Biochemist: What surface does this minibinder cover on its target, a PPC domain-containing protein from Desulfovibrionaceae?

The target sequence, possibly a single domain, is: MSKTIMQRLRKGEDLVAELGRVCRENGITRGSIQVIGAMEQARLGYYHQDARKYETHAIDHHVEILAGIGNVSLLDGETFVHLHLTLSDAACQCLGGHAMEGNIIFAAEAIITEIPGEALNRVFDEPTGLKLWG

The starting binder is: MSLLERFMEAVRNDDKEAARKLVLELANSAEDLKKLFEIAEEVKGDPELRRKLRRYLLILQQGYALGVYDFSEEVEAVIRAGIKAFYKE

The predicted pose of the binder on its target:
């Protein structure tokens, strides 16, 4: 039986950690995530494909979450939230990236939809250097 | 004060920048990091402290999952086991 959770997330908490909490509390290990809202600060990652390394960019001002799109799956049997963000600043200029730790919620509303199926485990993928669905 | 004591103090005081730096310093040693995860058992009865710790466990999980930090294989194994024990899975 598939679940869809509509949940307001808690101000002051980390966005990715809160999404993980909602997934764990509802037993969702395989699903899709949508979130919109606003944050007090952001931390966005960019994967340098040639270097095979993430660079984290700090945004130390208030932002809107125009789109948060992601999924929940497993990494070594543990819930793992993979989320990308499109944000805007006060001048409505847009920027985005991989949601790292450090995205601090001002207000956020999430929709999490369980997608039934065999477990999706992330494993190292040699061609990309990333941990992807196996 | 030990590195672990400094980390826990920063977590309790909600000093996010200090705690972020300190958890990454703890992750330079598998032994230091094991001690961190032993704290997980000690904080079972403190839901507020457990909630605060989740942020730093996320740093560790993303660190090895995304390759953000150059964790040794020993350290990665400690992180995997510690997160599983923390969430009882």
């Amino acid at each position: 039986m598939s679940k869809t959770i509509m949940q307001r997330l808690r101000k002051g908490e980390d966005l990715v950690a809160e999404l993980g909490r909602v997934c764990r509390e509802n037993g969702i290990t395989r699903g899709s995530i949508q979130v919109i809202g606003a944050m007090e600060q952001a931390r966005l990652g960019y994967y340098h494909q040639d270097a095979r390394k993430y660079e984290t960019h700090a945004i130390d001002h208030h932002v809107e979450i125009l789109a948060g799109i992601g999924n929940v799956s497993l990494l070594d049997g543990e819930t793992f939230v993979h989320l990308h963000l499109t944000l805007s600043d006060a001048a409505c200029q847009c920027l985005g990236g991989h949601a790292m730790e450090g995205n601090i919620i001002f207000a956020a509303e999430a929709i999490i939809t369980e997608i039934p199926g065999e477990a999706l485990n992330r494993v190292f993928d040699e061609p990309t250097g990333l941990k992807l669905w196996g | 004060m030990s590195l672990l004591e400094r980390f826990m103090e920063a977590v309790r005081n909600d000093d996010k920048e200090a705690a972020r730096k300190l958890v990454l310093e703890l992750a330079n040693s598998a032994e230091d990091l094991k001690k961190l995860f032993e704290i997980a058992e000690e904080v079972k009865g403190d839901p507020e402290l457990r909630r605060k710790l989740r942020r730093y466990l996320l740093i560790l999980q993303q660190g090895y999952a995304l390759g953000v930090y150059d964790f040794s294989e020993e350290v990665e194994a400690v992180i995997r086991a510690g997160i599983k024990a923390f969430y009882k899975e």

Structural biologist: It covers a patch where the target's Val16, Tyr54, Leu75, Phe80 and Met100 lie among acidic residues such as Asp76 and Glu101. The binder's fourth helix makes most of the contacts. These structures and all changes in binding come from computation, not measurement. Each mutant is compared with the incumbent, the best design so far.

Biochemist: What happens with leucine 58 to aspartate, glutamine 62 to phenylalanine and aspartate 70 to arginine in the binder?

Structural biologist: They are expected to reduce affinity greatly. Leu58 normally rests on the target's Val16, Ala17 and Glu101, while Gln62 hydrogen-bonds to target backbone. The mutant cannot be placed reliably, but a charge against that nonpolar spot is a plausible cause.

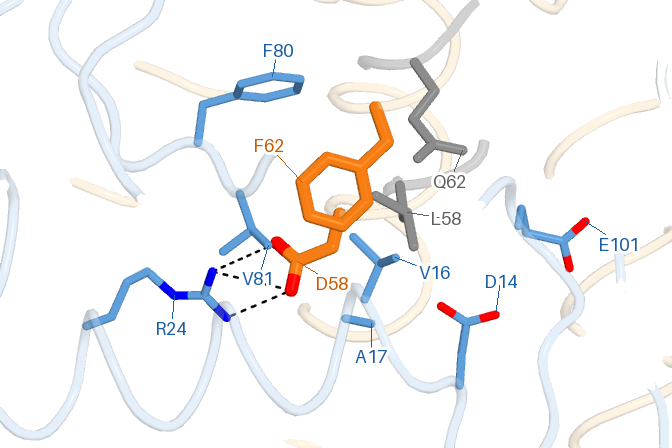
Leucine 58 to aspartate and glutamine 62 to phenylalanine near target Val16, Ala17 and Glu101, with old side chains gray, new ones orange and target residues blue. Only one of the repeated predictions is pictured each time, with dashes for its possible hydrogen bonds; the text goes by what most predictions agree on, which may be fewer bonds.

Biochemist: And arginine 54 to glutamine, glutamine 62 to methionine and isoleucine 83 to lysine?

Structural biologist: This set is predicted to be very harmful, leaving no dependable complex. Methionine cannot reproduce Gln62's hydrogen bonds to the backbone of target Ala99 and Glu101, though replacing Ile83, which touches target Glu78, may also matter.

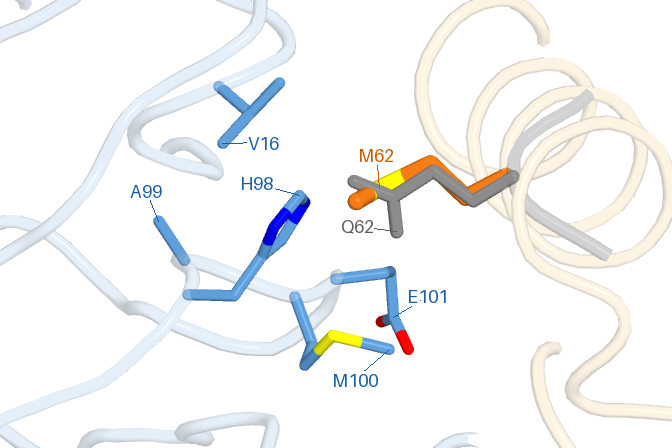
Glutamine 62 to methionine near target Ala99, Met100 and Glu101.

Biochemist: What about glutamine 61 to tyrosine alone?

Structural biologist: That is expected to hurt. Gln61 lies against target Phe80 and hydrogen-bonds to the backbone of Thr79. Tyrosine keeps the Phe80 contact and reaches target Leu75 but loses the bond, which suggests the bond is worth more than the extra packing.

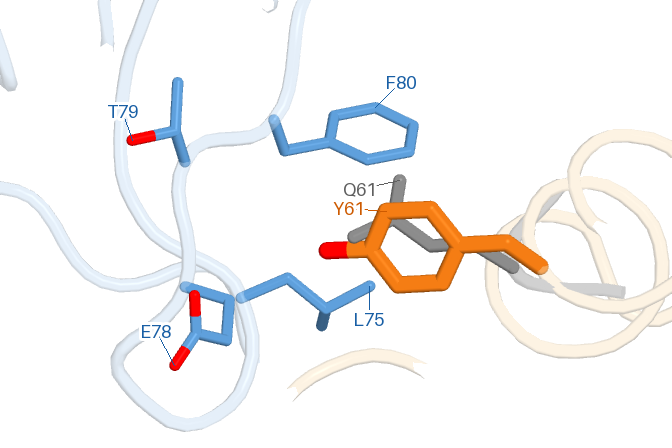
Glutamine 61 to tyrosine beside target Leu75, Thr79 and Phe80.

Biochemist: How about arginine 55 to lysine, aspartate 70 to glutamate and isoleucine 83 to valine?

Structural biologist: Though conservative, they are predicted to impair binding severely. Shorter side chains might weaken Arg55's salt bridge to target Glu101 and Ile83's contact with target Glu78, but the modelled arrangement is too uncertain to tell.

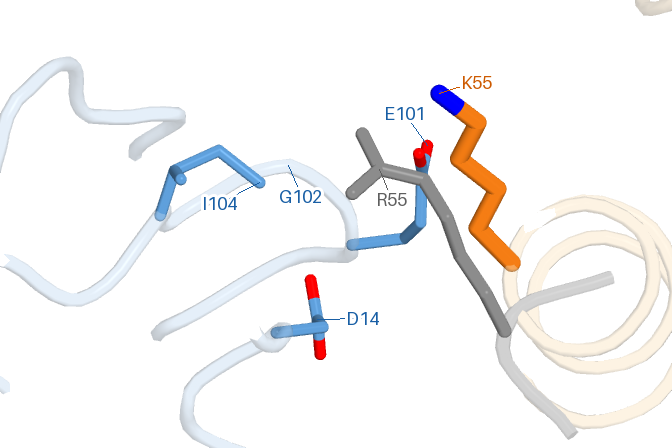
Arginine 55 to lysine near target Asp14, Glu101 and Ile104.

Biochemist: Take arginine 54 to tryptophan, tyrosine 64 to lysine and glutamate 89 to histidine.

Structural biologist: The combination is expected to hurt badly, and no clear binding mode emerges. In the incumbent, Tyr64 leans on target Leu75 and hydrogen-bonds to Asp76, while its backbone bonds to target Lys131. Losing that ring could be costly, although its effect isn't isolated.

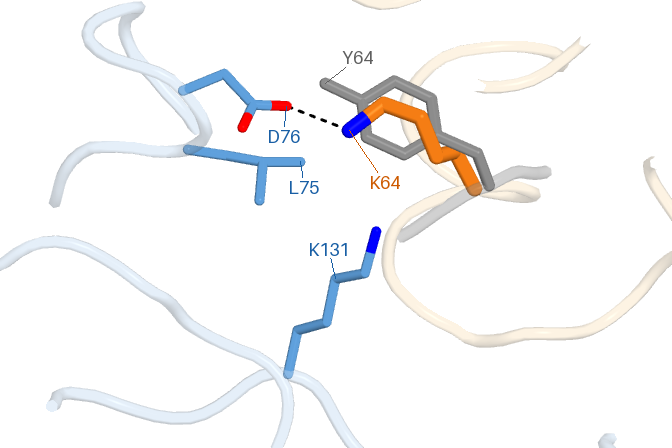
Tyrosine 64 to lysine beside target Leu75, Asp76 and Lys131.

Biochemist: What of leucine 58 to tyrosine, glutamine 62 to phenylalanine and leucine 66 to tyrosine?

Structural biologist: They are predicted to be harmless but bring no gain, so the incumbent stays. Tyr58 keeps leucine's contacts and adds target Asp14, while Tyr66 reaches target Phe80 and hydrogen-bonds to His98. However, positions 61 and 62 lose their bonds to the target backbone. Gains and losses may cancel, and Gln62 is evidently replaceable in this company.

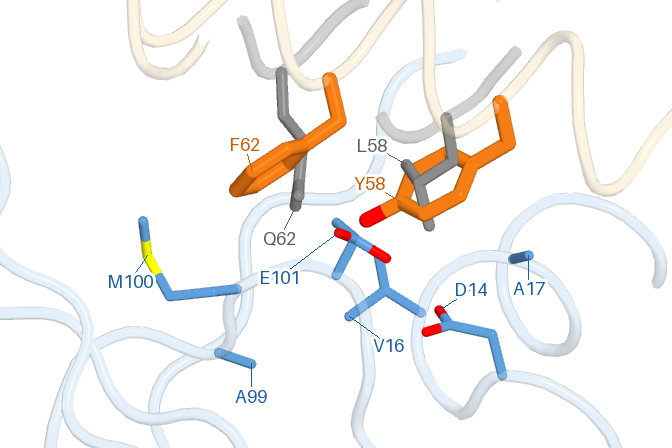
Leucine 58 to tyrosine and glutamine 62 to phenylalanine near target Asp14, Val16, Met100 and Glu101.

Biochemist: And arginine 51 to lysine, glutamine 61 to glycine and arginine 80 to tyrosine?

Structural biologist: These are expected to reduce affinity sharply, with no trustworthy placement. Arg51 normally pairs with target Glu13, and Arg80 touches target Asp76. Glycine removes Gln61's hydrogen-bonding side chain and may loosen the helix, but any of the three could contribute.

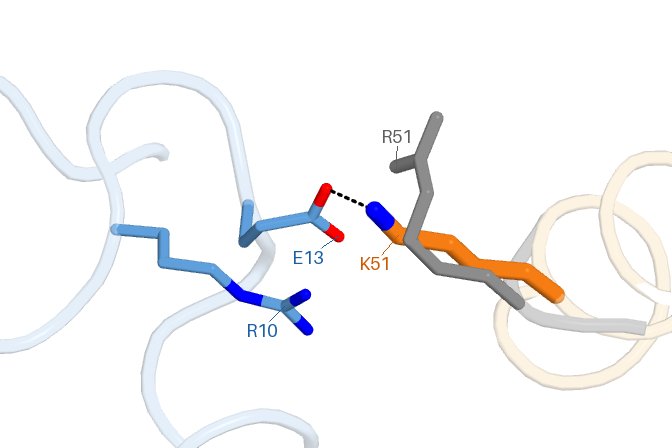
Arginine 51 to lysine near target Arg10 and Glu13.

Biochemist: What does isoleucine 59 to valine do?

Structural biologist: It is predicted to improve binding, and this mutant becomes the incumbent. Both side chains sit against target Glu101 from the fourth helix. Binder Arg51 also comes near target Arg10, a like charge, so the contacts don't explain the gain.

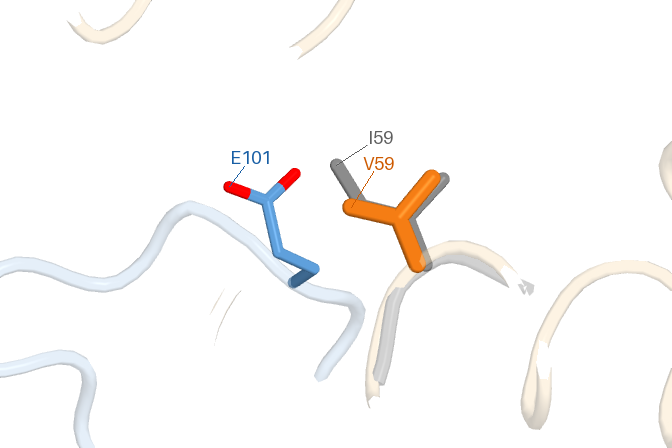
Isoleucine 59 to valine beside target Glu101.

Biochemist: And valine 78 to alanine?

Structural biologist: Predicted binding is essentially unchanged, and the mutation isn't kept. This fifth-helix position makes no lasting contact with the target in either form.

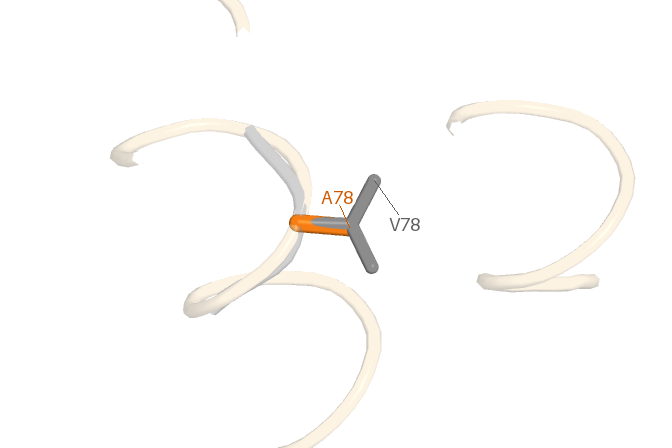
Valine 78 to alanine, with no target residue close enough to draw.

Biochemist: How do lysine 16 to methionine, arginine 20 to tyrosine and valine 59 to lysine fare?

Structural biologist: Together they are predicted to be highly harmful. In the incumbent, Lys16 touches target Ile104, Arg20 lies near target Arg43, and Val59 meets target Glu101. A long lysine may fit poorly at 59, but without a reliable complex that remains a guess.

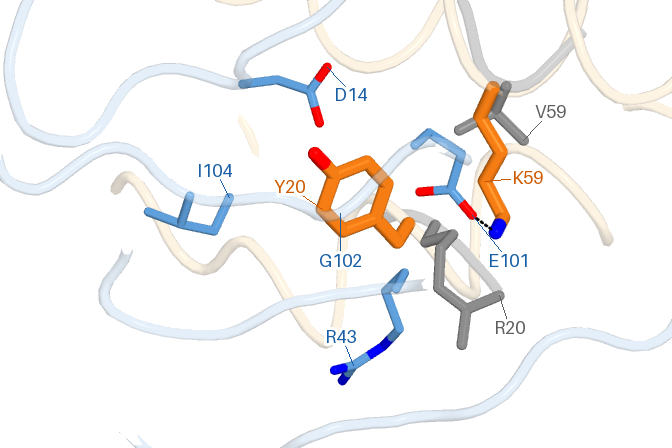
Arginine 20 to tyrosine and valine 59 to lysine near target Arg43, Glu101 and Ile104.

Biochemist: What about glutamine 61 to lysine?

Structural biologist: That alone is predicted to impair binding drastically, leaving the binder's position unresolved. Lysine replaces a neutral amide with a charge beside target Phe80. Taken with the tyrosine result, this suggests the site suits glutamine's particular bond to the target's Thr79 backbone.

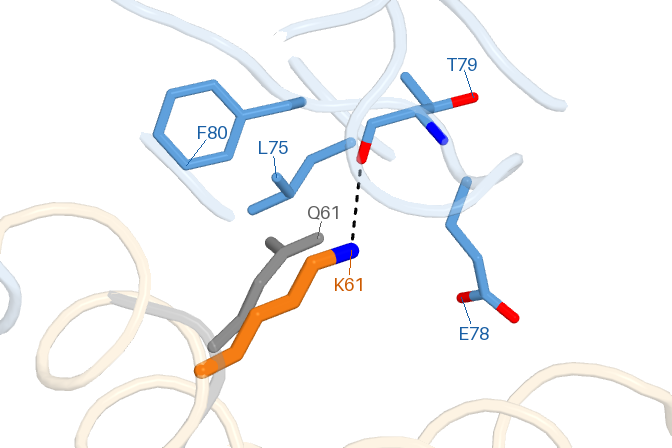
Glutamine 61 to lysine near target Glu78, Thr79 and Phe80.

Biochemist: Consider lysine 52 to arginine, leucine 66 to tyrosine and valine 68 to leucine.

Structural biologist: These are expected to enhance affinity, and all three join Val59 in the incumbent. Tyr66 retains leucine's contacts with target Tyr54, His98 and Met100, adds Phe80, and hydrogen-bonds to His98. In the adjoining loop, Leu68 settles against target Tyr54 and Met100, which valine only grazes. Position 52 has no stable target contact either way, so fuller packing of this aromatic patch is the likely reason.

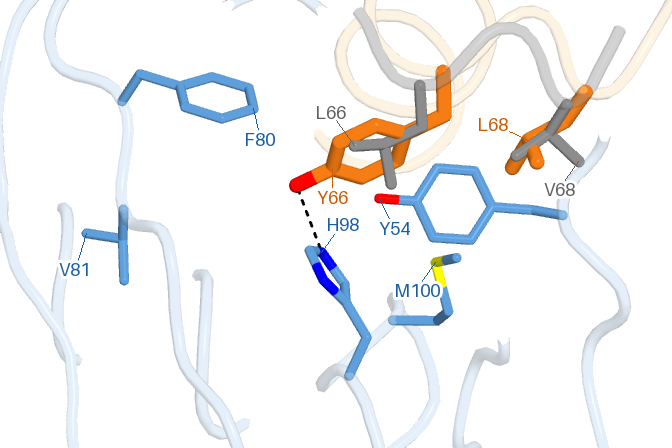
Leucine 66 to tyrosine and valine 68 to leucine near target Tyr54, Phe80, His98 and Met100.

Biochemist: And leucine 58 to valine?

Structural biologist: It is predicted to be harmful. Valine touches the same target residues, Val16, Ala17 and Glu101, so no lost contact explains it. Its shorter reach or weaker preference for helices might.

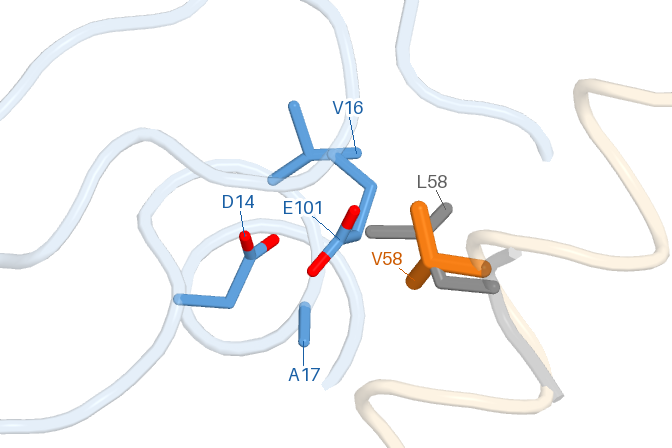
Leucine 58 to valine beside target Val16, Ala17 and Glu101.

Biochemist: What comes of alanine 65 to glutamine?

Structural biologist: It is expected to hurt a great deal. Alanine sits against target Phe80. Glutamine keeps that contact, adds target Leu75 and Lys131, and bonds to the Lys131 backbone, so the contacts alone don't account for the loss. Perhaps the larger side chain crowds a close fit or is costly to strip of water.

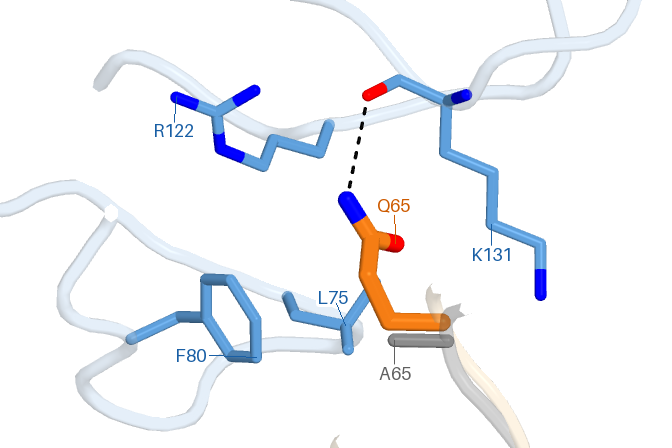
Alanine 65 to glutamine near target Leu75, Phe80 and Lys131.

Biochemist: How about arginine 55 to methionine, leucine 58 to valine and isoleucine 83 to leucine?

Structural biologist: This set is expected to reduce affinity. Met55 trades the salt bridge with target Glu101 for packing against Asp14 and Ile104, and Leu83 only brushes target Glu78. Val58 keeps its contacts, but it is unfavorable alone and could account for the decline.

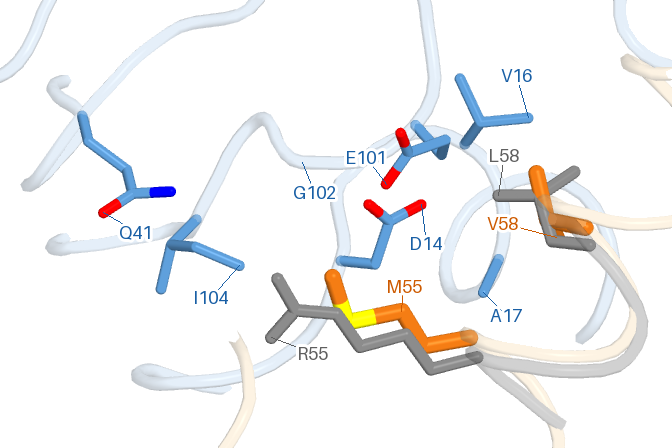
Arginine 55 to methionine and leucine 58 to valine near target Asp14, Val16, Glu101 and Ile104.

Biochemist: And lysine 34 to glutamate, arginine 54 to aspartate and arginine 55 to methionine?

Structural biologist: They are predicted to be helpful, giving a new incumbent. Binder Arg54 lies against target Arg21, so aspartate, though it hardly touches the target, may relieve repulsion. Met55 meets target Asp14 and gives up the Glu101 salt bridge. From the second helix, Arg20 now rests on target Glu101, while Lys16 reaches target Ile104 and bonds to the Gly12 backbone. Position 34 makes no persistent target contact. No single mutation can take the credit.

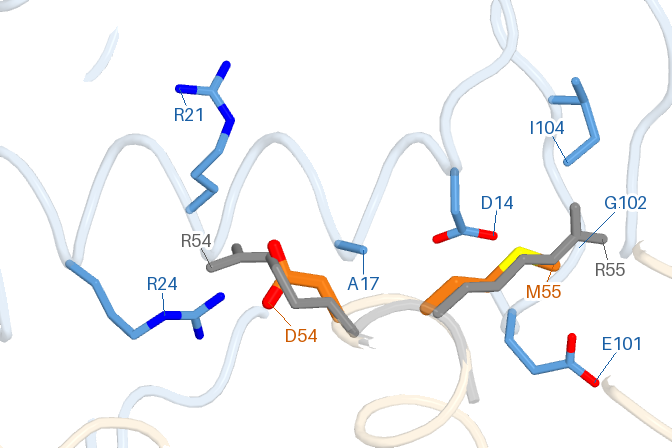
Arginine 54 to aspartate and arginine 55 to methionine near target Asp14, Arg21 and Glu101.

Biochemist: Which design is best overall?

Structural biologist: That incumbent, which is predicted to bind far better than the start. It carries Glu34, Arg52, Asp54, Met55, Val59, Tyr66 and Leu68.

Its sequence is: MSLLERFMEAVRNDDKEAARKLVLELANSAEDLEKLFEIAEEVKGDPELRRRLDMYLLVLQQGYAYGLYDFSEEVEAVIRAGIKAFYKE

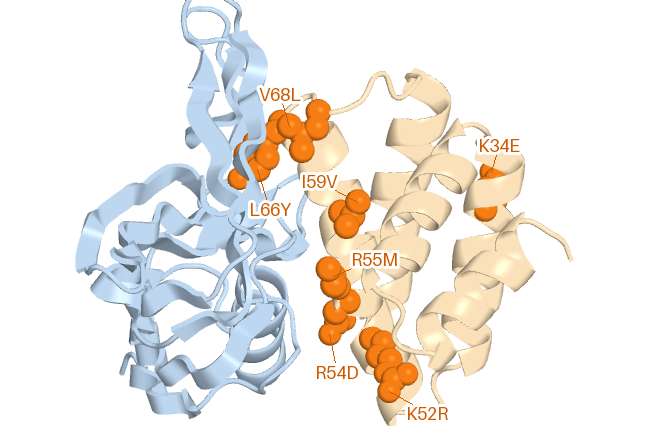
The final complex, with the target pale blue, the binder pale orange and side chains that differ from the start as orange spheres.

Biochemist: So what does this target want from a binder?

Structural biologist: The predictions favor a helix combining close packing with hydrogen bonds to the target's backbone. That means leucine at 58 over target Val16 and Ala17, valine at 59 beside target Glu101, glutamine at 61 for target Thr79, and a small alanine at 65 against target Phe80. Binder Gln62 and Tyr64 supply further hydrogen bonds, although phenylalanine at 62 is tolerated in one combination.

On the evidence of grouped mutations, they also favor tyrosine at 66 with leucine at 68 over the aromatic patch, and aspartate at 54 with methionine at 55, while binder Arg20 pairs with target Glu101. They argue against valine at 58, tyrosine or lysine at 61, and glutamine at 65, even where the substitution adds contacts.